Mutations in a minibinder against a Streptomyces DUF6415 protein

The target was a DUF6415 family natural product biosynthesis protein from an unclassified Streptomyces.

Target sequence: MAASTRADLEGVTALVRATLVPFGRKPSERDIEALTGQLLDRGEELASQVAHLRRAAGALQDWELLRTGGPERGPMGAWTYARALARTVGKMIEVLTEDDDRR

Starting binder sequence: MSEEEKKKEDQRKRILVKELLVDALAEIYDKENPEEILEAIVEILKDSESELFKKAARKIEFVLPEDNKNLMIAKTIAALKELKKYAEEQ

In silico complex, binder last:
Amino acid sequence: MAASTRADLEGVTALVRATLVPFGRKPSERDIEALTGQLLDRGEELASQVAHLRRAAGALQDWELLRTGGPERGPMGAWTYARALARTVGKMIEVLTEDDDRR
Amino acid sequence: MSEEEKKKEDQRKRILVKELLVDALAEIYDKENPEEILEAIVEILKDSESELFKKAARKIEFVLPEDNKNLMIAKTIAALKELKKYAEEQ
């Protein structure tokens, strides 16, 4: 089956949900690295798709700052970063979904 | 490092701190202890060259021994409000 934009959004939404579990249920460092890598890949795709939408300007600014600056040092740096990426990806999904509904 | 790059670094830190504050509120709602999250906020703020960020970190550190979790969060929010003003002036 062809991977449509809508099918990709379902997969990215699942990724966001898998990342945004309760803070105290922190995954292993290896799992955090995998989530981060997937979020960076899918987020960059979304960023290019929403780049022309005015409603995405704030999310795109946040995305660029997070992507280029990377995680903080310390025991929670990687986990915090993955969660911030996930929330920013979620915002881009919302903007893209709203744009589709407007036709 | 240029002033523009320092400003971007501080903006990134503000994003991370904002998301951690959301997590701290969720922990309190779930009857969990937000202390580890507040410690993460302090670490991020201390690492900035900005004296405003460092001041906010010290204020939050001061409330970490507090037993009242809602008061911990209220004082943390108050300490972070000055960082919002800083970002708006850029």
């Amino acid at each position: 089956m062809a991977a449509s934009t809508r099918a990709d959004l379902e997969g990215v939404t699942a990724l966001v949900r898998a990342t945004l579990v309760p803070f105290g249920r922190k995954p292993s460092e290896r799992d955090i690295e995998a989530l981060t890598g997937q979020l960076l890949d899918r987020g960059e795709e979304l960023a290019s798709q929403v780049a022309h939408l005015r409603r995405a300007a704030g999310a795109l600014q946040d995305w660029e700052l997070l992507r280029t600056g990377g995680p903080e040092r310390g025991p929670m740096g990687a986990w915090t970063y993955a969660r911030a990426l996930a929330r920013t990806v979620g915002k881009m999904i919302e903007v893209l979904t709203e744009d589709d509904d407007r036709r | 490092m240029s002033e523009e790059e320092k400003k971007k670094e501080d903006q990134r830190k503000r994003i991370l701190v904002k998301e951690l504050l959301v997590d701290a509120l969720a922990e309190i709602y779930d009857k969990e202890n937000p202390e580890e999250i507040l410690e993460a906020i302090v670490e991020i703020l201390k690492d900035s060259e900005s004296e405003l960020f460092k001041k906010a970190a010290r204020k939050i550190e001061f409330v970490l021994p507090e037993d009242n979790k809602n008061l911990m969060i209220a004082k943390t929010i108050a300490a972070l409000k000055e960082l919002k003003k800083y970002a708006e002036e850029q």

Nothing was measured in a lab; every structure and every outcome was a computed prediction.

1. The first variant combined L20G and V22K in helix 1 of the starting binder, where L20 lay against target F23 and T80, and V22 against target R87. The likely effect was much weaker predicted binding, and both were dropped. G20 only grazed the target, while K22 put a positive charge beside R87. Lost hydrophobic packing, charge repulsion or glycine's poor fit in helices could have been responsible.

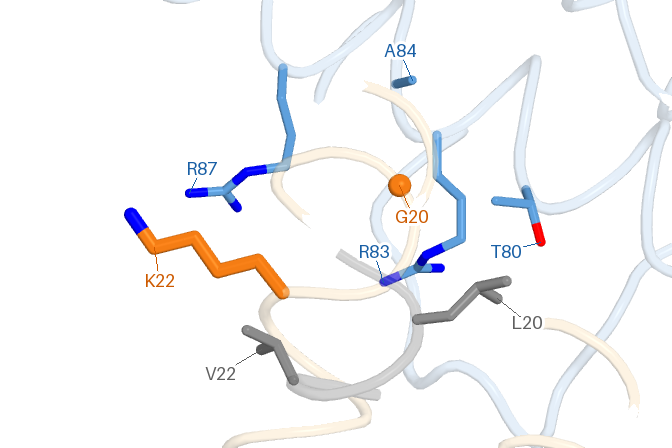
L20G and V22K near target T80, R83, A84 and R87 (blue), with old side chains gray, new ones orange and the old binder overlaid on the new pose. Dashes in these pictures mark polar contacts in a single prediction; the description keeps to bonds found in a majority of the models.

2. I15V shortened a helix 1 side chain that touched target D62, L65 and L66. It was classed as affinity-enhancing in the prediction and became the current lead. V15 kept D62 and L66 but left L65, and neighboring binder L16 reached target Y81. The smaller residue may have let the helix settle differently.

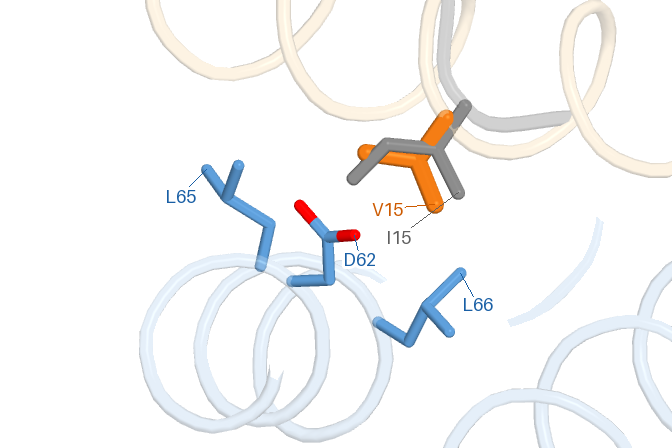
I15V beside target D62, L65 and L66.

3. D23L and E27A removed two acids from helix 1. Binder D23 had rested on target F23 and formed salt bridges with target R83 and R87, whereas E27 only brushed F23. The pair was predicted to be highly unfavorable and was not kept. The variant could not be placed reliably on the target, so the lost salt bridges were only a suspected cause.

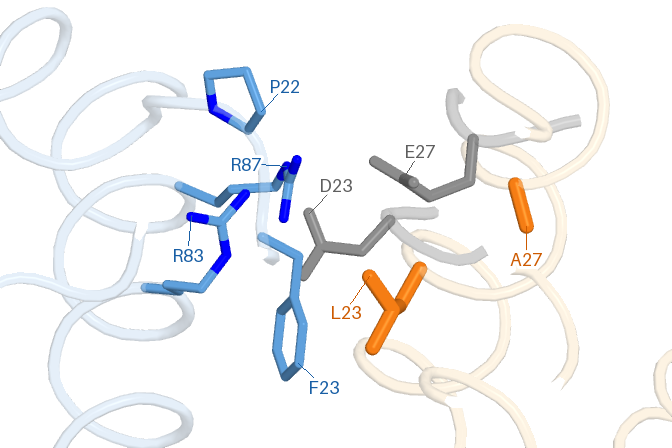
D23L and E27A overlaid on the earlier pose, near target P22, F23, R83 and R87.

4. D23L, again replacing the partner of target F23, R83 and R87, was paired with E49L, at a loop position with no lasting target contact. With both present, the binder's hold was predicted to loosen greatly, and neither was retained. Again no reliable pose emerged. Suspicion fell on the shared leucine at position 23, although it was never tested alone.

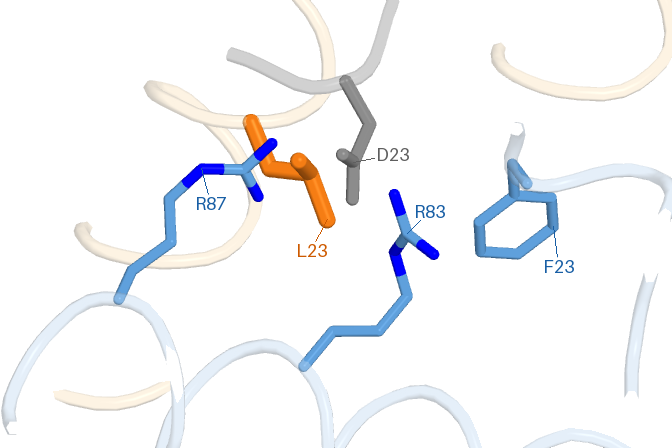
D23L overlaid on the earlier pose, near target F23, R83 and R87.

5. D23S replaced the same salt-bridging aspartate, while I44F enlarged a helix 2 residue that had touched target E72. The modelled interaction gained strength over the current lead, and both mutations were carried forward with I15V. S23 stayed against target F23 and hydrogen-bonded to R83, and F44 spread across target E72, M76, G77 and T80. Broader aromatic packing and a retained polar link plausibly helped, but their shares could not be separated.

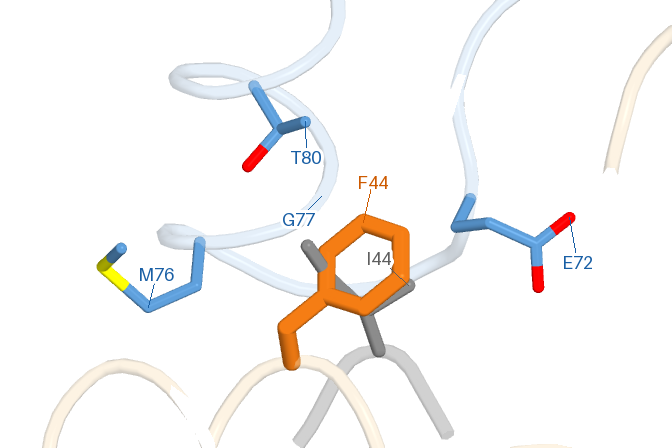
I44F among target E72, M76, G77 and T80, with the old binder overlaid on the new pose.

6. E27A was next made alone. In the current lead, binder E27 now lay against target P22 and F23 and hydrogen-bonded to the backbone of F23 and G24. Binding was predicted to become much weaker, so E27 stayed. Alanine made no stable contact, and binder A24 and A40 also lost target F23, suggesting that the glutamate anchored this target loop against both helices.

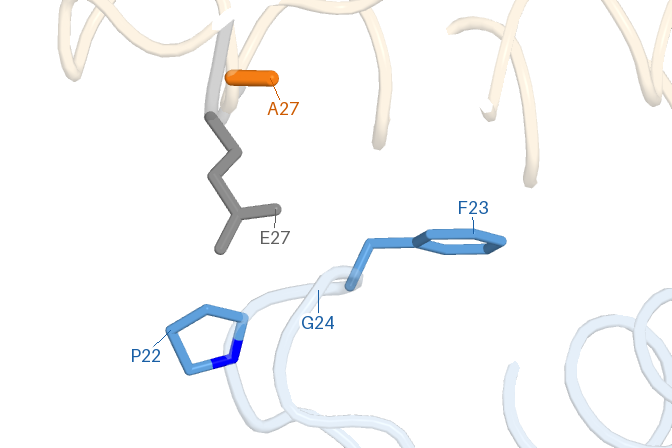
E27A beside target P22, F23 and G24.

7. E27K reversed the charge of the binder residue holding the target's P22 to G24 loop. The computed classification was affinity-reducing, and the variant was set aside. K27 found no steady partner, and binder A24 and A40 again left F23. Lysine cannot accept hydrogen bonds from backbone amides, which was probably the glutamate's role.

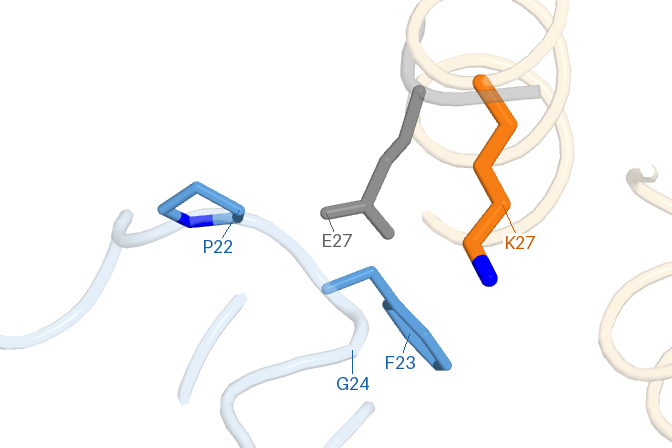
E27K beside target P22, F23 and G24.

8. A24S added a hydroxyl to a helix 1 alanine that touched target F23. It had essentially no effect on predicted binding, and the current lead kept alanine. S24 still met F23, presumably because serine was small enough for the same space.

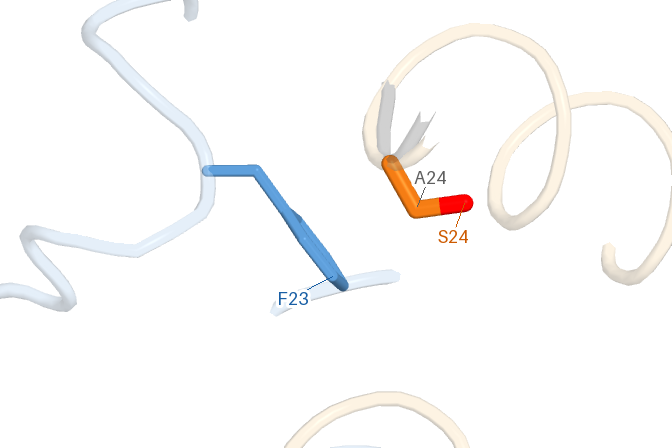
A24S beside target F23.

9. Q11S and S23N changed two helix 1 residues: Q11 touched target L65, and S23 touched target F23 while hydrogen-bonding to R83. With this pair in place, the hold was expected to loosen sharply, and both were discarded. S11 still reached L65, but N23 traded both of serine's contacts for a hydrogen bond to target R87. That made position 23 the likelier cause, without clearing Q11S.

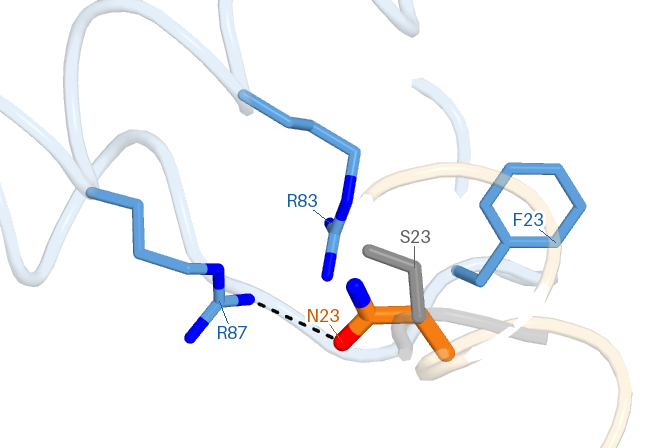
S23N near target F23, R83 and R87.

10. I37N and E43M altered helix 2, where I37 skimmed target G24 and E43 leaned on target M76. The predicted interaction lost much strength against the current lead, which stood. N37 hydrogen-bonded to the G24 backbone and M43 kept M76, but binder K13 lost its salt bridge to target E72. A polar residue at 37 may have disturbed the binder's own packing, though neither mutation was isolated.

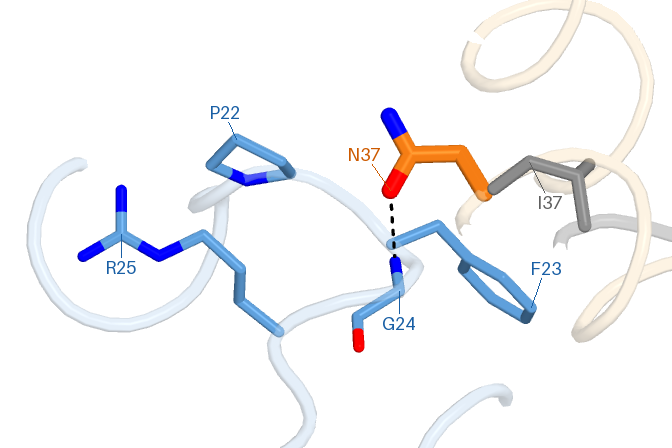
I37N near target P22, F23, G24 and R25.

11. E43F put an aromatic ring at the helix 2 position touching target M76. The likely result was weaker modelled binding, and E43 was retained. F43 reached target P75 as well as M76, so the contacts did not explain the decline.

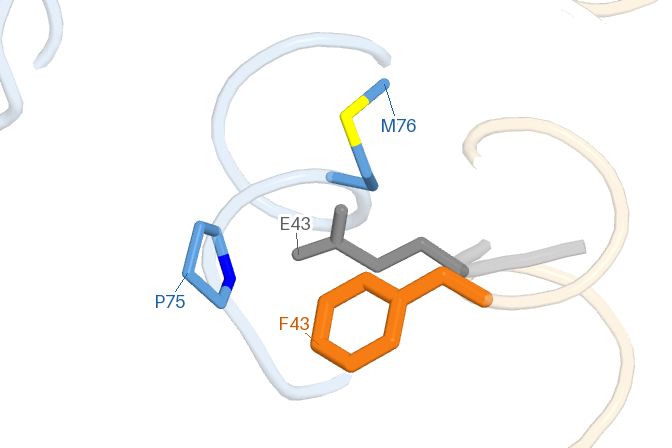
E43F beside target P75 and M76.

12. E27R replaced the glutamate that touched target P22 and bonded to the F23 and G24 backbone. The prediction classed it as strongly affinity-reducing, and it was rejected. R27 kept only the P22 contact. Like lysine, arginine offered length but no suitable hydrogen-bond acceptor, which probably left the loop unsecured.

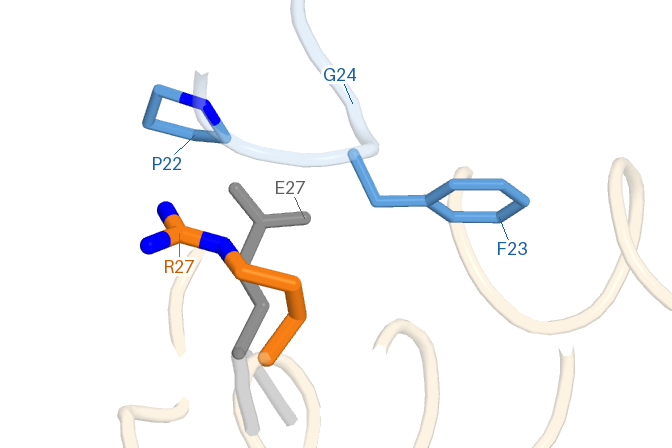
E27R beside target P22, F23 and G24.

13. F44L removed the helix 2 ring that covered target E72, M76, G77 and T80. It was computed to be very unfavorable, and F44 remained. L44 touched only E72, as the original isoleucine had, and binder K13 lost its salt bridge. This single mutation suggested that the ring's shape and reach mattered beyond mere hydrophobicity.

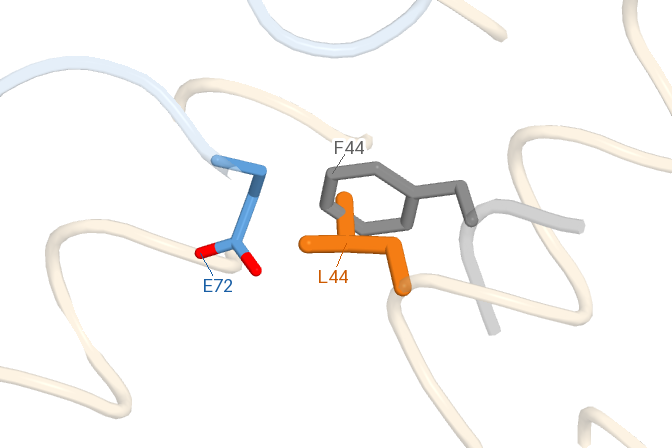
F44L near target E72, with the old binder overlaid on the new pose.

14. S23A and E27N changed the helix 1 residues that hydrogen-bonded, respectively, to target R83 and to the F23 and G24 backbone. Given both, the binder's grip was predicted to slacken greatly, and neither was adopted. A23 still touched F23 but lost the R83 bond, while the shorter N27 made no lasting contact. The earlier results at 27 suggested that E27N could have sufficed, leaving the cost of S23A unknown.

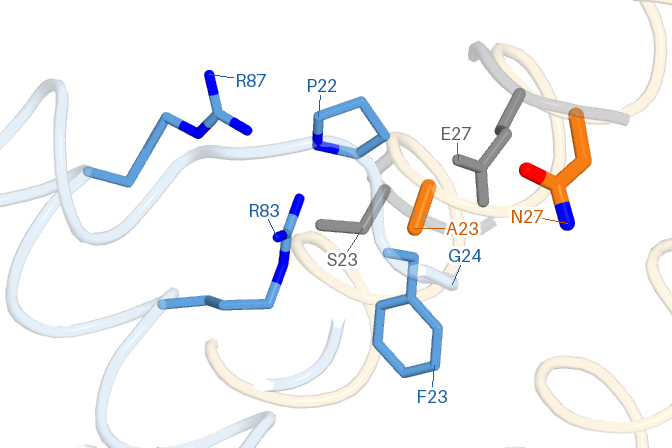
S23A and E27N near target P22, F23, G24, R83 and R87.

15. A24Y placed a large ring where the helix 1 alanine met target F23. The computed interaction fell far below that of the current lead, so A24 stayed. Y24 had no stable target contact, binder A40 lost F23, and binder L16 lost target L66 and Y81. Since serine had been tolerated, bulk was the probable problem.

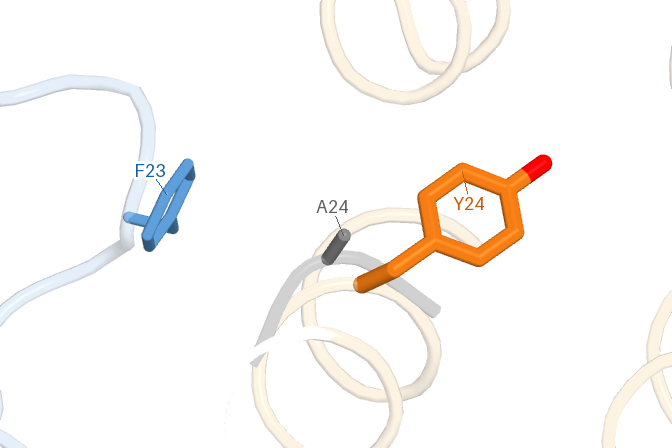
A24Y beside target F23.

16. K13Y replaced a helix 1 lysine that formed a salt bridge with target E72. The expected effect was far weaker binding, and K13 was kept. Y13 lay against E72, and binder A40 lost target F23. Neutral packing apparently could not stand in for the charge pair.

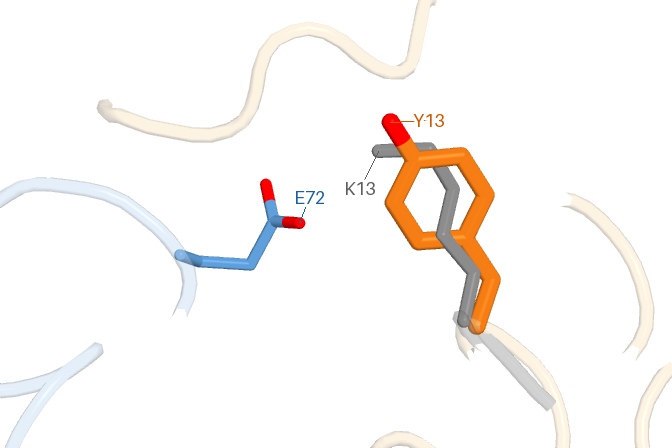
K13Y beside target E72.

17. R12Q and E27Q neutralized two helix 1 charges. R12 touched target L65 and G69, hydrogen-bonded to the G70 backbone and paired with E72, while E27 held the target's P22 to G24 loop. The variant was predicted to be strongly affinity-reducing and was dropped. Q12 kept everything but the salt bridge, whereas Q27 lost its backbone bonds and only grazed P22 and F23. Either loss could have accounted for the result.

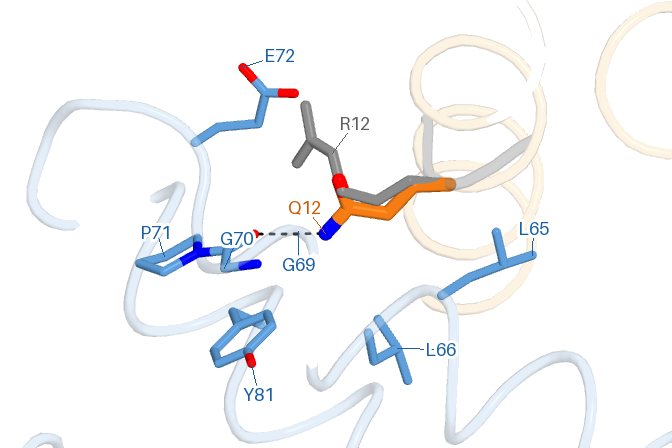
R12Q near target L65, G69, G70 and E72.

The best design overall carried I15V, D23S and I44F. It was predicted to bind far better than the starting binder, with a confidently modelled interface.

Final binder sequence: MSEEEKKKEDQRKRVLVKELLVSALAEIYDKENPEEILEAIVEFLKDSESELFKKAARKIEFVLPEDNKNLMIAKTIAALKELKKYAEEQ

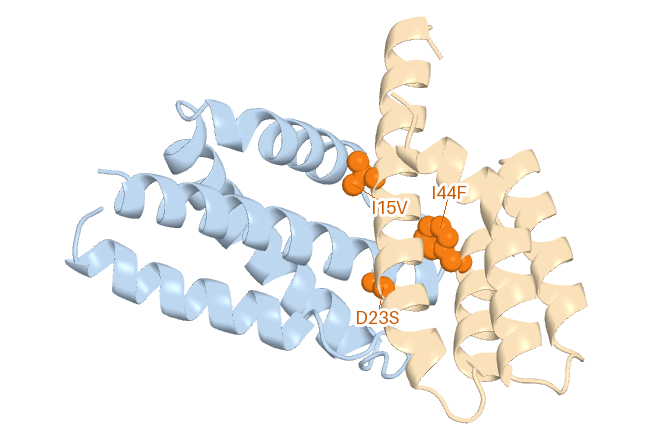
The final complex, with the target pale blue, the binder pale orange and the I15V, D23S and I44F side chains as orange spheres.

The predictions favored a binder that surrounded target F23 and secured its loop. That meant glutamate at binder position 27 to bond to the loop's backbone, a small alanine or serine at 24, and hydrophobic contact from L20 and A40. Nearby, binder E19 paired with target R83 and R87, although it was never varied, and a small polar serine at 23 bonded to R83. Around target E72, the predictions favored positive charge from binder K13, and possibly R12, plus a phenylalanine at 44 reaching target M76, G77 and T80. Valine was preferred to isoleucine at 15, facing target D62 and L66.

The predictions disfavored alanine or a positive charge at binder position 27, tyrosine at 13 or 24, phenylalanine at 43 and leucine at 44. Glycine at 20, lysine at 22, leucine or asparagine at 23, an amide at 27 and asparagine at 37 also looked risky, but appeared only in paired mutations.